User: The target is the RNA-binding protein Hfq from Alphaproteobacteria: MDSHNVQDVFLSHLHTKRTPVTVFLMNGIRLLGTIDSFDKFSLVLRRDRHSQIVYKHTISTIVPLTVVQLFERQGSPQQGRTLSLRS

The starting antibody Fv is: VH: EVQLVESGGGLVQPGGSLRLSCAASGFTIRSNFMSWVRQAPGKGLEWVSLIVPYYGLTYYADSVKGRFTISRDNSKNTLYLQMNSLRAEDTAVYYCAREGVLDDYFALDVWGQGTLVTVSS VL: DIQMTQSPSSLSASVGDRVTITCQASQDVGYSLNWYQQKPGKAPKLLIYDASSLYTGVPSRFSGSGSGTDFTFTISSLQPEDIATYYCQQAYQIKVTFGQGTKVEIK

The two are predicted to dock like this:
């Protein structure tokens, strides 16, 4: 069982950097905004006019509007290594 | 000045292939949502395809899925539409358009002048 | 798919008249509704985005309103250069769809 959570790393990066994203839903709807917060089941997508809850099970793809670099190898894997991201 | 210029339209037989080009100036194709929209003679506008910034995910209208391929060459700042297995109903003026993000809303804010594709025997 | 229905399909009006075009979406699209102008033989031009915001360089006689499923486009005082076909377009889905168009002519 893969125990790392690439979803949480991805969402945390987008949230921390306030990266604009397009969230594509399974039914073909697209939502533009920034990720204001998230938990296990949902995220809050913020736009200038409003915020909305989006349930993760309805999401097809999240497309950042800038290049996202989640991992930068800086040596051998070690416990406690900080994720290094370039932007 | 922001500009889009399509080329590559012409007369082609049913079942044939054609590649349309769209050269962009004043902005970079790589960093923008880019679309193809077509208009059959005397008819309304029909969205054909979209490519997203950077990552290059593509989307297609059901009527062209499997036959058309949107792509770009970032070094030439040029968008393409490869059209295969052409049918008479694909006859249209094909517009290249940028889908801008305006105040967090999508709109087709830059259009080329279009290139005519005629599919006829 | 979201169907967009414009009314009327065509209209004739005099210079100076107020012109109103309506657009109805088959489902709620929020404010994600755009208006385009297309003159014969020319590409469409964006006039209004997010239901009511005027695109840069567009004359103030053009306006839009509405949300959800019902939208209105208005030309407050029709000018000769406004002869065109006008299209509404939902931008709520990836598969954007256009209304069938409204042809505006001068009497």
């Amino acid at each position: 069982m893969d125990s790392h959570n690439v979803q949480d790393v991805f969402l945390s990066h987008l949230h921390t950097k306030r990266t604009p994203v397009t969230v594509f839903l399974m039914n073909g709807i697209r939502l533009l905004g920034t990720i204001d917060s998230f938990d296990k089941f949902s995220l809050v997508l913020r736009r200038d006019r409003h915020s909305q809850i989006v349930y993760k099970h309805t999401i097809s793809t999240i497309v950042p509007l800038t290049v996202v670099q989640l991992f930068e190898r800086q040596g051998s894997p070690q416990q406690g290594r900080t994720l290094s991201l370039r932007s | 000045e922001v500009q889009l210029v399509e080329s590559g339209g012409g007369l082609v037989q049913p079942g044939g292939s054609l590649r349309l080009s769209c050269a962009a100036s004043g902005f970079t194709i790589r960093s923008n949502f880019m679309s193809w929209v077509r208009q059959a003679p005397g008819k309304g506008l029909e969205w054909v395809s979209l490519i997203v910034p950077y990552y290059g995910l593509t989307y297609y209208a059901d009527s062209v899925k499997g036959r058309f391929t949107i792509s770009r060459d970032n070094s030439k700042n040029t968008l393409y539409l490869q059209m295969n297995s052409l049918r008479a109903e694909d006859t249209a003026v094909y517009y290249c358009a940028r889908e801008g993000v305006l105040d967090d809303y999508f709109a087709l804010d830059v259009w080329g002048q279009g290139t005519l594709v005629t599919v006829s025997s | 798919d979201i169907q967009m229905t414009q009314s009327p399909s065509s209209l004739s009006a005099s210079v100076g008249d107020r012109v109103t075009i309506t657009c109805q979406a088959s489902q709620d699209v929020g404010y994600s509704l755009n208006w385009y102008q297309q003159k014969p033989g020319k590409a469409p031009k964006l006039l209004i985005y997010d239901a009511s915001s005027l695109y840069t360089g567009v004359p103030s006689r053009f306006s839009g309103s509405g949300s959800g499923t019902d939208f209105t486009f208005t030309i407050s005082s029709l000018q000769p250069e406004d002869i065109a076909t006008y299209y509404c377009q939902q931008a709520y889905q990836i598969k954007v769809t256009f209304g069938q168009g409204t042809k505006v002519e001068i009497k």

Where does it sit?

Expert: It covers Hfq strands bearing Phe24, Gly28, Ile29, Arg30, Leu32 and Val63, plus the loop around Leu65. All structures and outcomes here are computed, and none is measured. Numbering runs sequentially along each chain, and each candidate is compared with the template, the best design so far.

User: Heavy-chain Glu99 forms a salt bridge with Hfq Arg30. What does E99K do?

Expert: Predicted binding is greatly reduced, and no reliable pose emerges. Lysine probably turns an attraction into repulsion between positive charges.

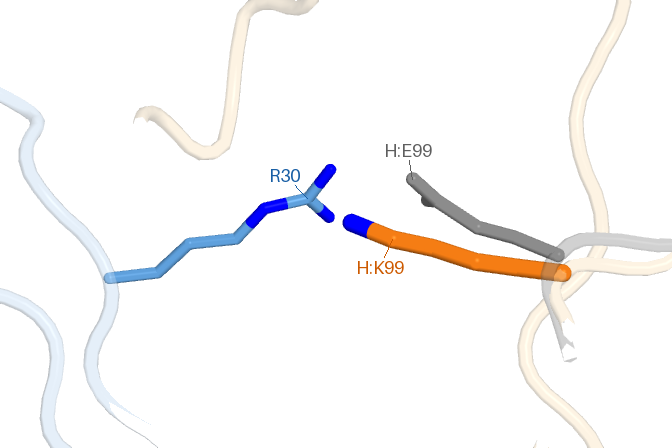
Heavy-chain E99K laid onto the earlier pose by Hfq Arg30, with the old side chain gray, the new orange and target residues blue. Each close-up shows one of several predicted models, with close polar atoms joined by dashes; the text counts only contacts that most of the models share.

User: What about heavy-chain Y54F? The tyrosine lies against Hfq Leu65, Thr66 and Val67.

Expert: Predicted binding is unchanged, so the template stays. Phenylalanine loses Leu65 but keeps the other two, suggesting the hydroxyl is dispensable.

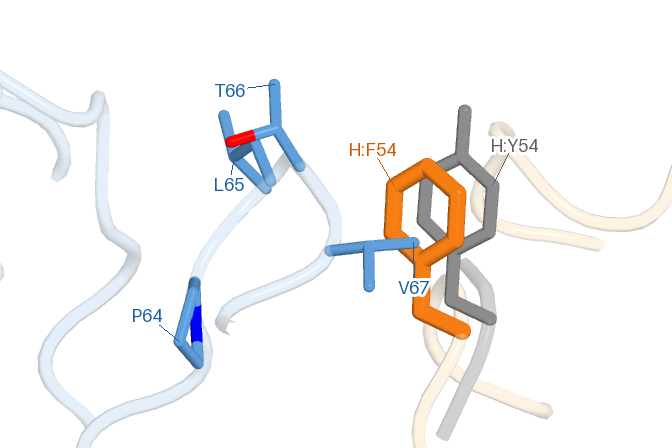
Heavy-chain Y54F with Hfq Pro64, Leu65, Thr66 and Val67.

User: Heavy-chain Phe33 rests on Hfq Leu65. How does F33W fare?

Expert: It is a far poorer predicted binder, with no dependable pose. The larger ring system may not fit, though there are no contacts to confirm that.

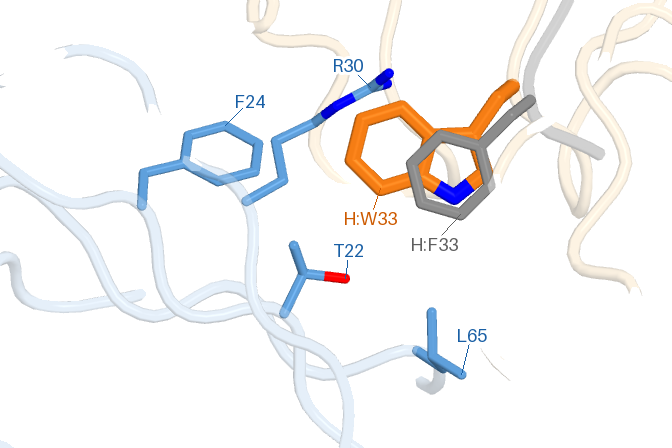
Heavy-chain F33W with Hfq Thr22, Phe24, Arg30 and Leu65.

User: Suppose heavy-chain V101I joins light-chain Q93F. The valine touches Hfq Leu32; the glutamine touches Gly28 and Ile29 and makes a backbone hydrogen bond to Arg30.

Expert: Predicted binding is improved, and this candidate becomes the template. Both new residues keep those contacts. They may bury more nonpolar surface against Leu32 and Ile29, but neither swap can be credited alone.

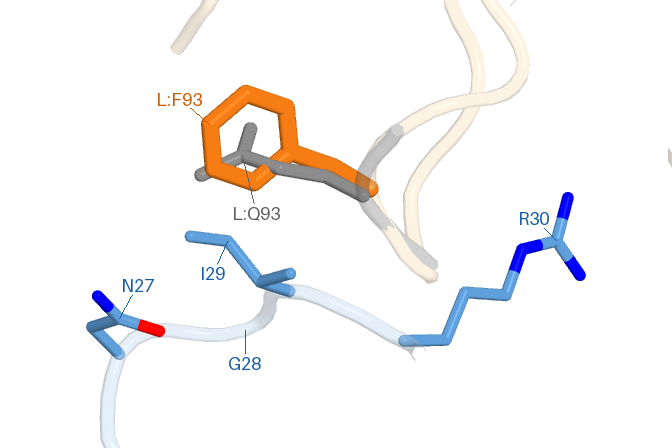
Light-chain Q93F with Hfq Asn27, Gly28, Ile29 and Arg30.

User: And heavy-chain Y54S/L57F? Tyr54 covers Hfq Leu65 through Val67, and Leu57 meets Thr61.

Expert: The pair is predicted to diminish binding and is dropped. Serine only grazes the loop, and light-chain Phe93 loses its backbone bond to Arg30. Heavy-chain Phe57 adds Hfq Val63 and Phe33 reaches Thr22. Losing the ring at 54 is a plausible cause, though the swaps are not separated.

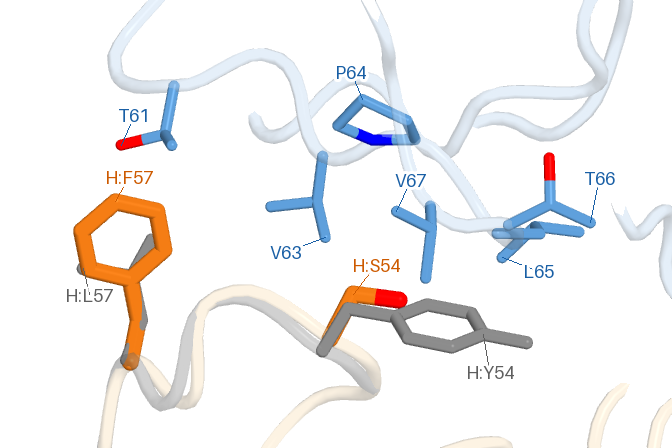
Heavy-chain Y54S/L57F, the old binder laid onto the new pose, with Hfq Thr61 and Val63 through Val67.

User: Heavy-chain Tyr59 leans on Hfq Phe24. What happens with Y59R?

Expert: Predicted binding is essentially unchanged, and tyrosine stays. Arginine merely brushes Phe24, Ser60 and Thr61, and light-chain Phe93 loses its bond to Arg30. Heavy-chain Leu57 now meets Phe24, perhaps compensating.

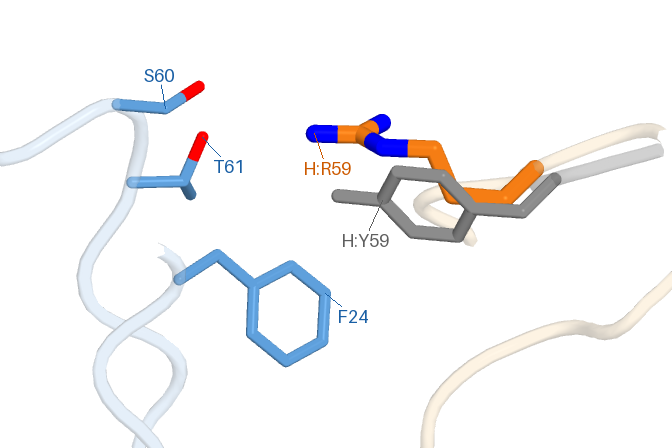
Heavy-chain Y59R with Hfq Phe24, Ser60 and Thr61.

User: Light-chain Tyr92 touches Hfq Ile29 and pairs backbone to backbone with Arg30. How about Y92R?

Expert: This is a better predicted binder and becomes the template. Arginine keeps both interactions, so the contacts do not explain the gain. Backbone pairing needs no particular side chain, and arginine's nonpolar stem can lie against isoleucine.

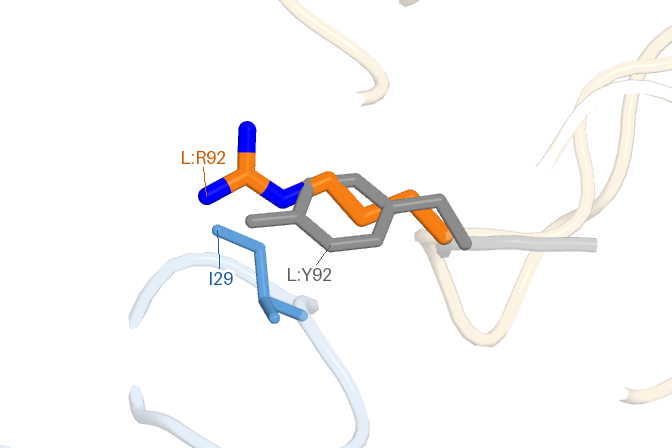
Light-chain Y92R with Hfq Ile29.

User: What if heavy-chain Y55H accompanies light-chain R92W? Tyr55 sits on Hfq Pro64 and hydrogen-bonds to the Thr66 and Val68 backbone; Arg92 contacts Ile29 and Arg30.

Expert: Predicted binding is reduced, so neither is kept. Tryptophan retains arginine's contacts and adds Leu31, but histidine makes no lasting contact. Heavy-chain Phe106 gains Hfq Thr22, while Asp104 stops pressing on Arg47. Histidine may be too short to anchor the loop, although losing Arg92 could also contribute.

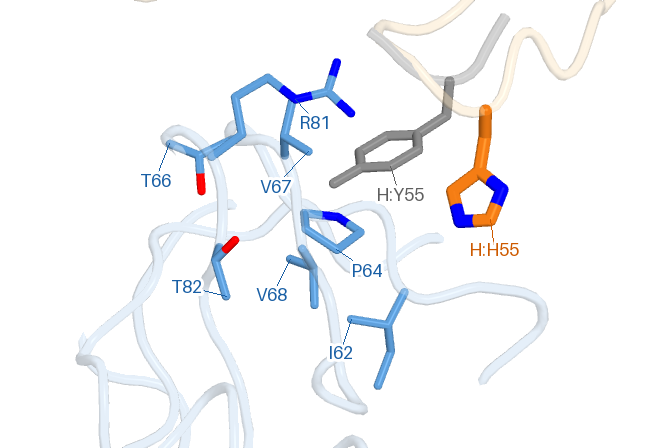
Heavy-chain Y55H with Hfq Ile62, Pro64, Thr66, Val67, Val68, Arg81 and Thr82.

User: Light-chain Ile94 touches Hfq Phe24, Gly28 and Arg30, pairing with the Gly28 backbone. What does I94T give?

Expert: It is predicted to boost binding and enters the template. Threonine keeps Phe24 and the backbone pairing, and adds a second hydrogen bond to the Gly28 backbone. That hydroxyl bond likely outweighs the lost packing against Gly28 and Arg30.

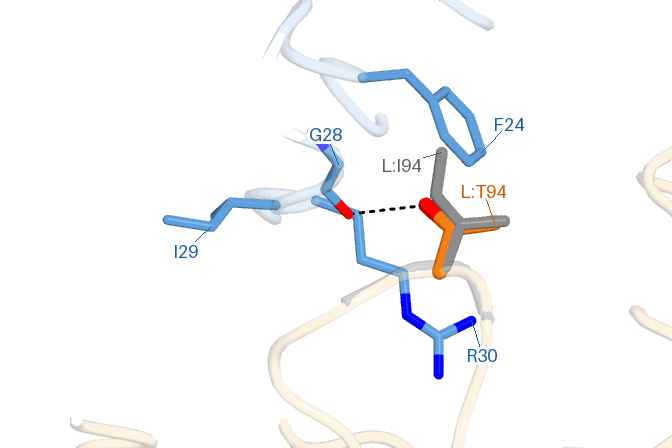
Light-chain I94T with Hfq Phe24, Gly28, Ile29 and Arg30.

User: Heavy-chain Tyr105 lies against Hfq Arg47. What about Y105R?

Expert: Predicted binding is about level, so the template stands. Arginine forms a salt bridge with Hfq Asp48 but sits near positive Arg47, and heavy-chain Asp104 comes close to negative Asp48. Attraction and repulsion may cancel.

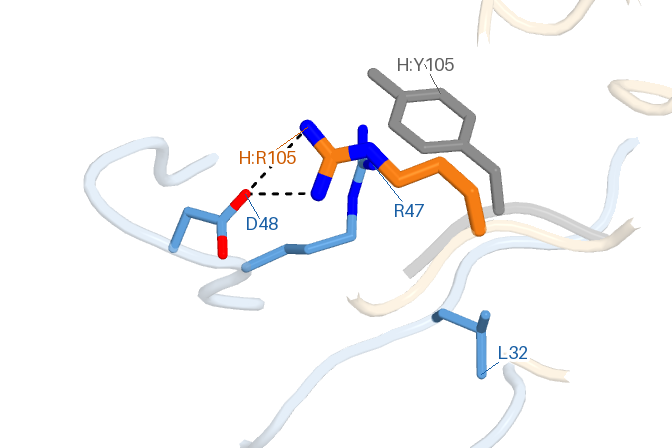
Heavy-chain Y105R with Hfq Leu32, Arg47 and Asp48.

User: Heavy-chain Val52 touches Hfq Phe24 and Val63. How does V52I do?

Expert: It is a poorer predicted binder and is set aside. Isoleucine keeps Val63 but loses Phe24, suggesting that one extra carbon disturbs a snug fit.

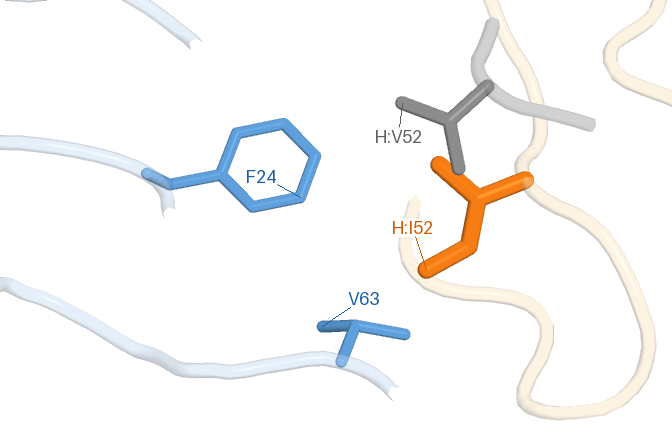
Heavy-chain V52I with Hfq Phe24 and Val63.

User: Light-chain Phe93 lies over Hfq Gly28 and Ile29. What of F93I?

Expert: Predicted binding is sharply reduced, so phenylalanine remains. Isoleucine touches the same residues, leaving the drop unexplained by contacts. A flat ring may suit the glycine surface better than a branched side chain.

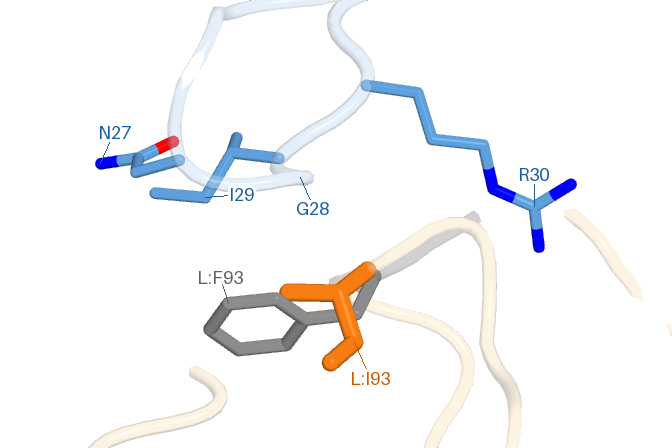
Light-chain F93I with Hfq Asn27, Gly28, Ile29 and Arg30.

User: And light-chain F93Y, over those same two residues?

Expert: Predicted binding is unchanged, as is the template. Tyrosine also covers Gly28 and Ile29, consistent with the ring mattering and the hydroxyl adding little.

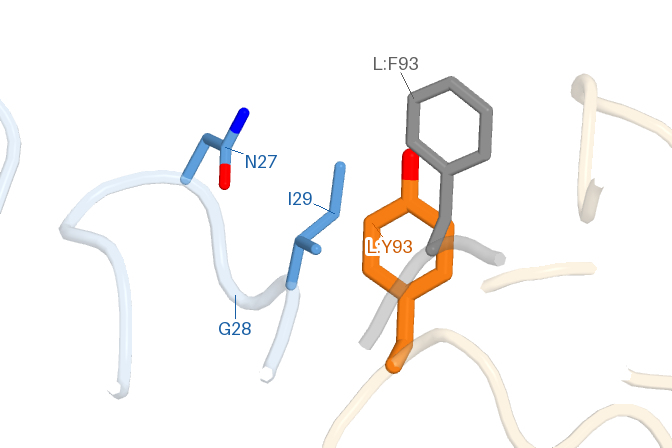
Light-chain F93Y with Hfq Asn27, Gly28 and Ile29.

User: Heavy-chain Phe106 presses on Hfq Arg30 and Leu32. What does F106G do?

Expert: It is predicted to diminish binding severely and is discarded. Glycine scarcely reaches Arg30. Heavy-chain Ile101 loses Leu32 and Asp104 loses Arg47, although Tyr105 picks up Leu32 and Phe33 gains Thr22. The ring probably both fills the interface and braces its own loop.

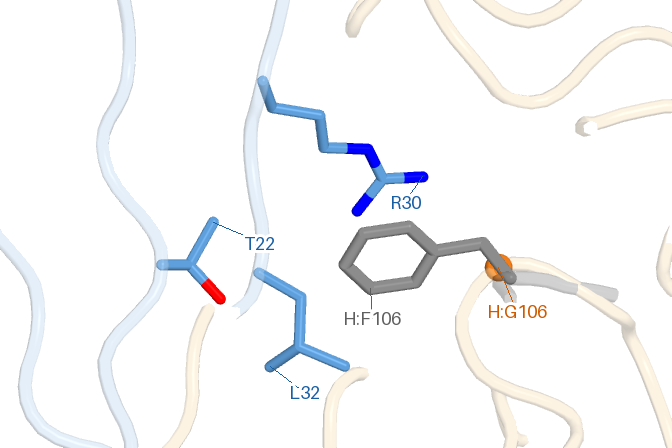
Heavy-chain F106G with Hfq Thr22, Arg30 and Leu32.

User: How about heavy-chain F33Y/V52I? Phe33 meets Hfq Leu65, and Val52 meets Phe24 and Val63.

Expert: Predicted binding is reduced, and the template is retained. Tyrosine keeps Leu65 and hydrogen-bonds to Thr22, while Ile52 again loses Phe24. Heavy-chain Ile101 gains Leu65, but Tyr55 loses its bond to Thr66. Since V52I alone also lowers predicted binding, tyrosine's own effect is uncertain.

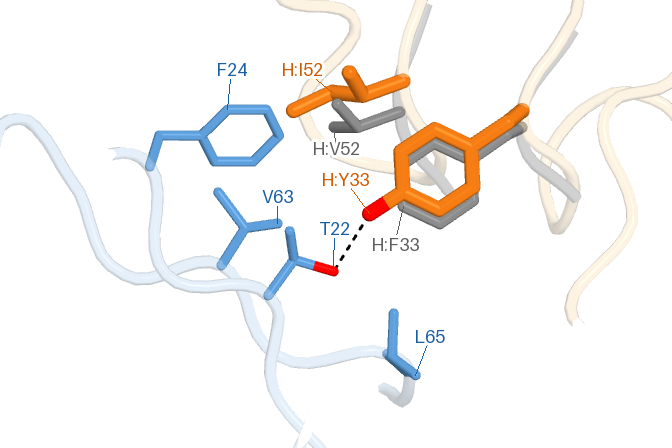
Heavy-chain F33Y/V52I with Hfq Thr22, Phe24, Val63 and Leu65.

User: Which design comes out best?

Expert: The one carrying heavy-chain V101I and light-chain Y92R/Q93F/I94T: VH: EVQLVESGGGLVQPGGSLRLSCAASGFTIRSNFMSWVRQAPGKGLEWVSLIVPYYGLTYYADSVKGRFTISRDNSKNTLYLQMNSLRAEDTAVYYCAREGILDDYFALDVWGQGTLVTVSS VL: DIQMTQSPSSLSASVGDRVTITCQASQDVGYSLNWYQQKPGKAPKLLIYDASSLYTGVPSRFSGSGSGTDFTFTISSLQPEDIATYYCQQARFTKVTFGQGTKVEIK

It is a far better predicted binder than the start, with a moderately confident modelled interface.

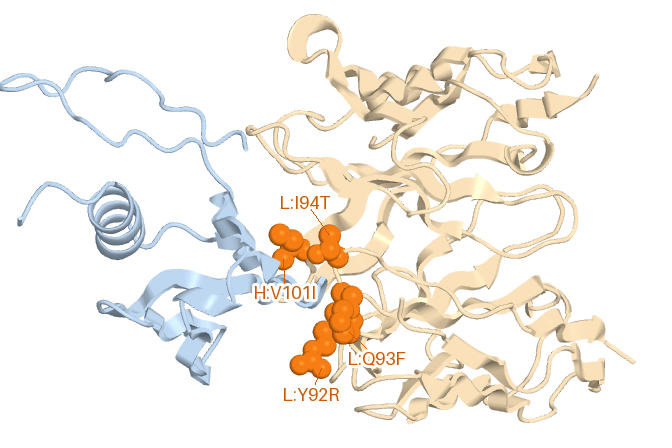
The whole final complex, Hfq pale blue and the antibody pale orange, with changed side chains as orange spheres.

User: So what does this target want from a binder?

Expert: Around Hfq Arg30 and Leu32, the predictions favor heavy-chain Glu99 for charge pairing and Phe106 for packing, with aliphatic Ile101 alongside. Along Hfq Gly28 to Arg30, they favor light-chain backbone pairing, with arginine at 92, an aromatic ring at 93 and threonine's hydroxyl at 94.

Across Hfq Phe24 and Val63 through Val68, they favor heavy-chain Phe33, compact Val52 and, less certainly, a ring at 54 and hydrogen-bonding Tyr55. Heavy-chain 59 and 105 tolerate arginine without predicted gain.

The changes to avoid are a positive charge at heavy-chain 99, tryptophan at 33, isoleucine at 52, removal of the ring at 106, and isoleucine at light-chain 93.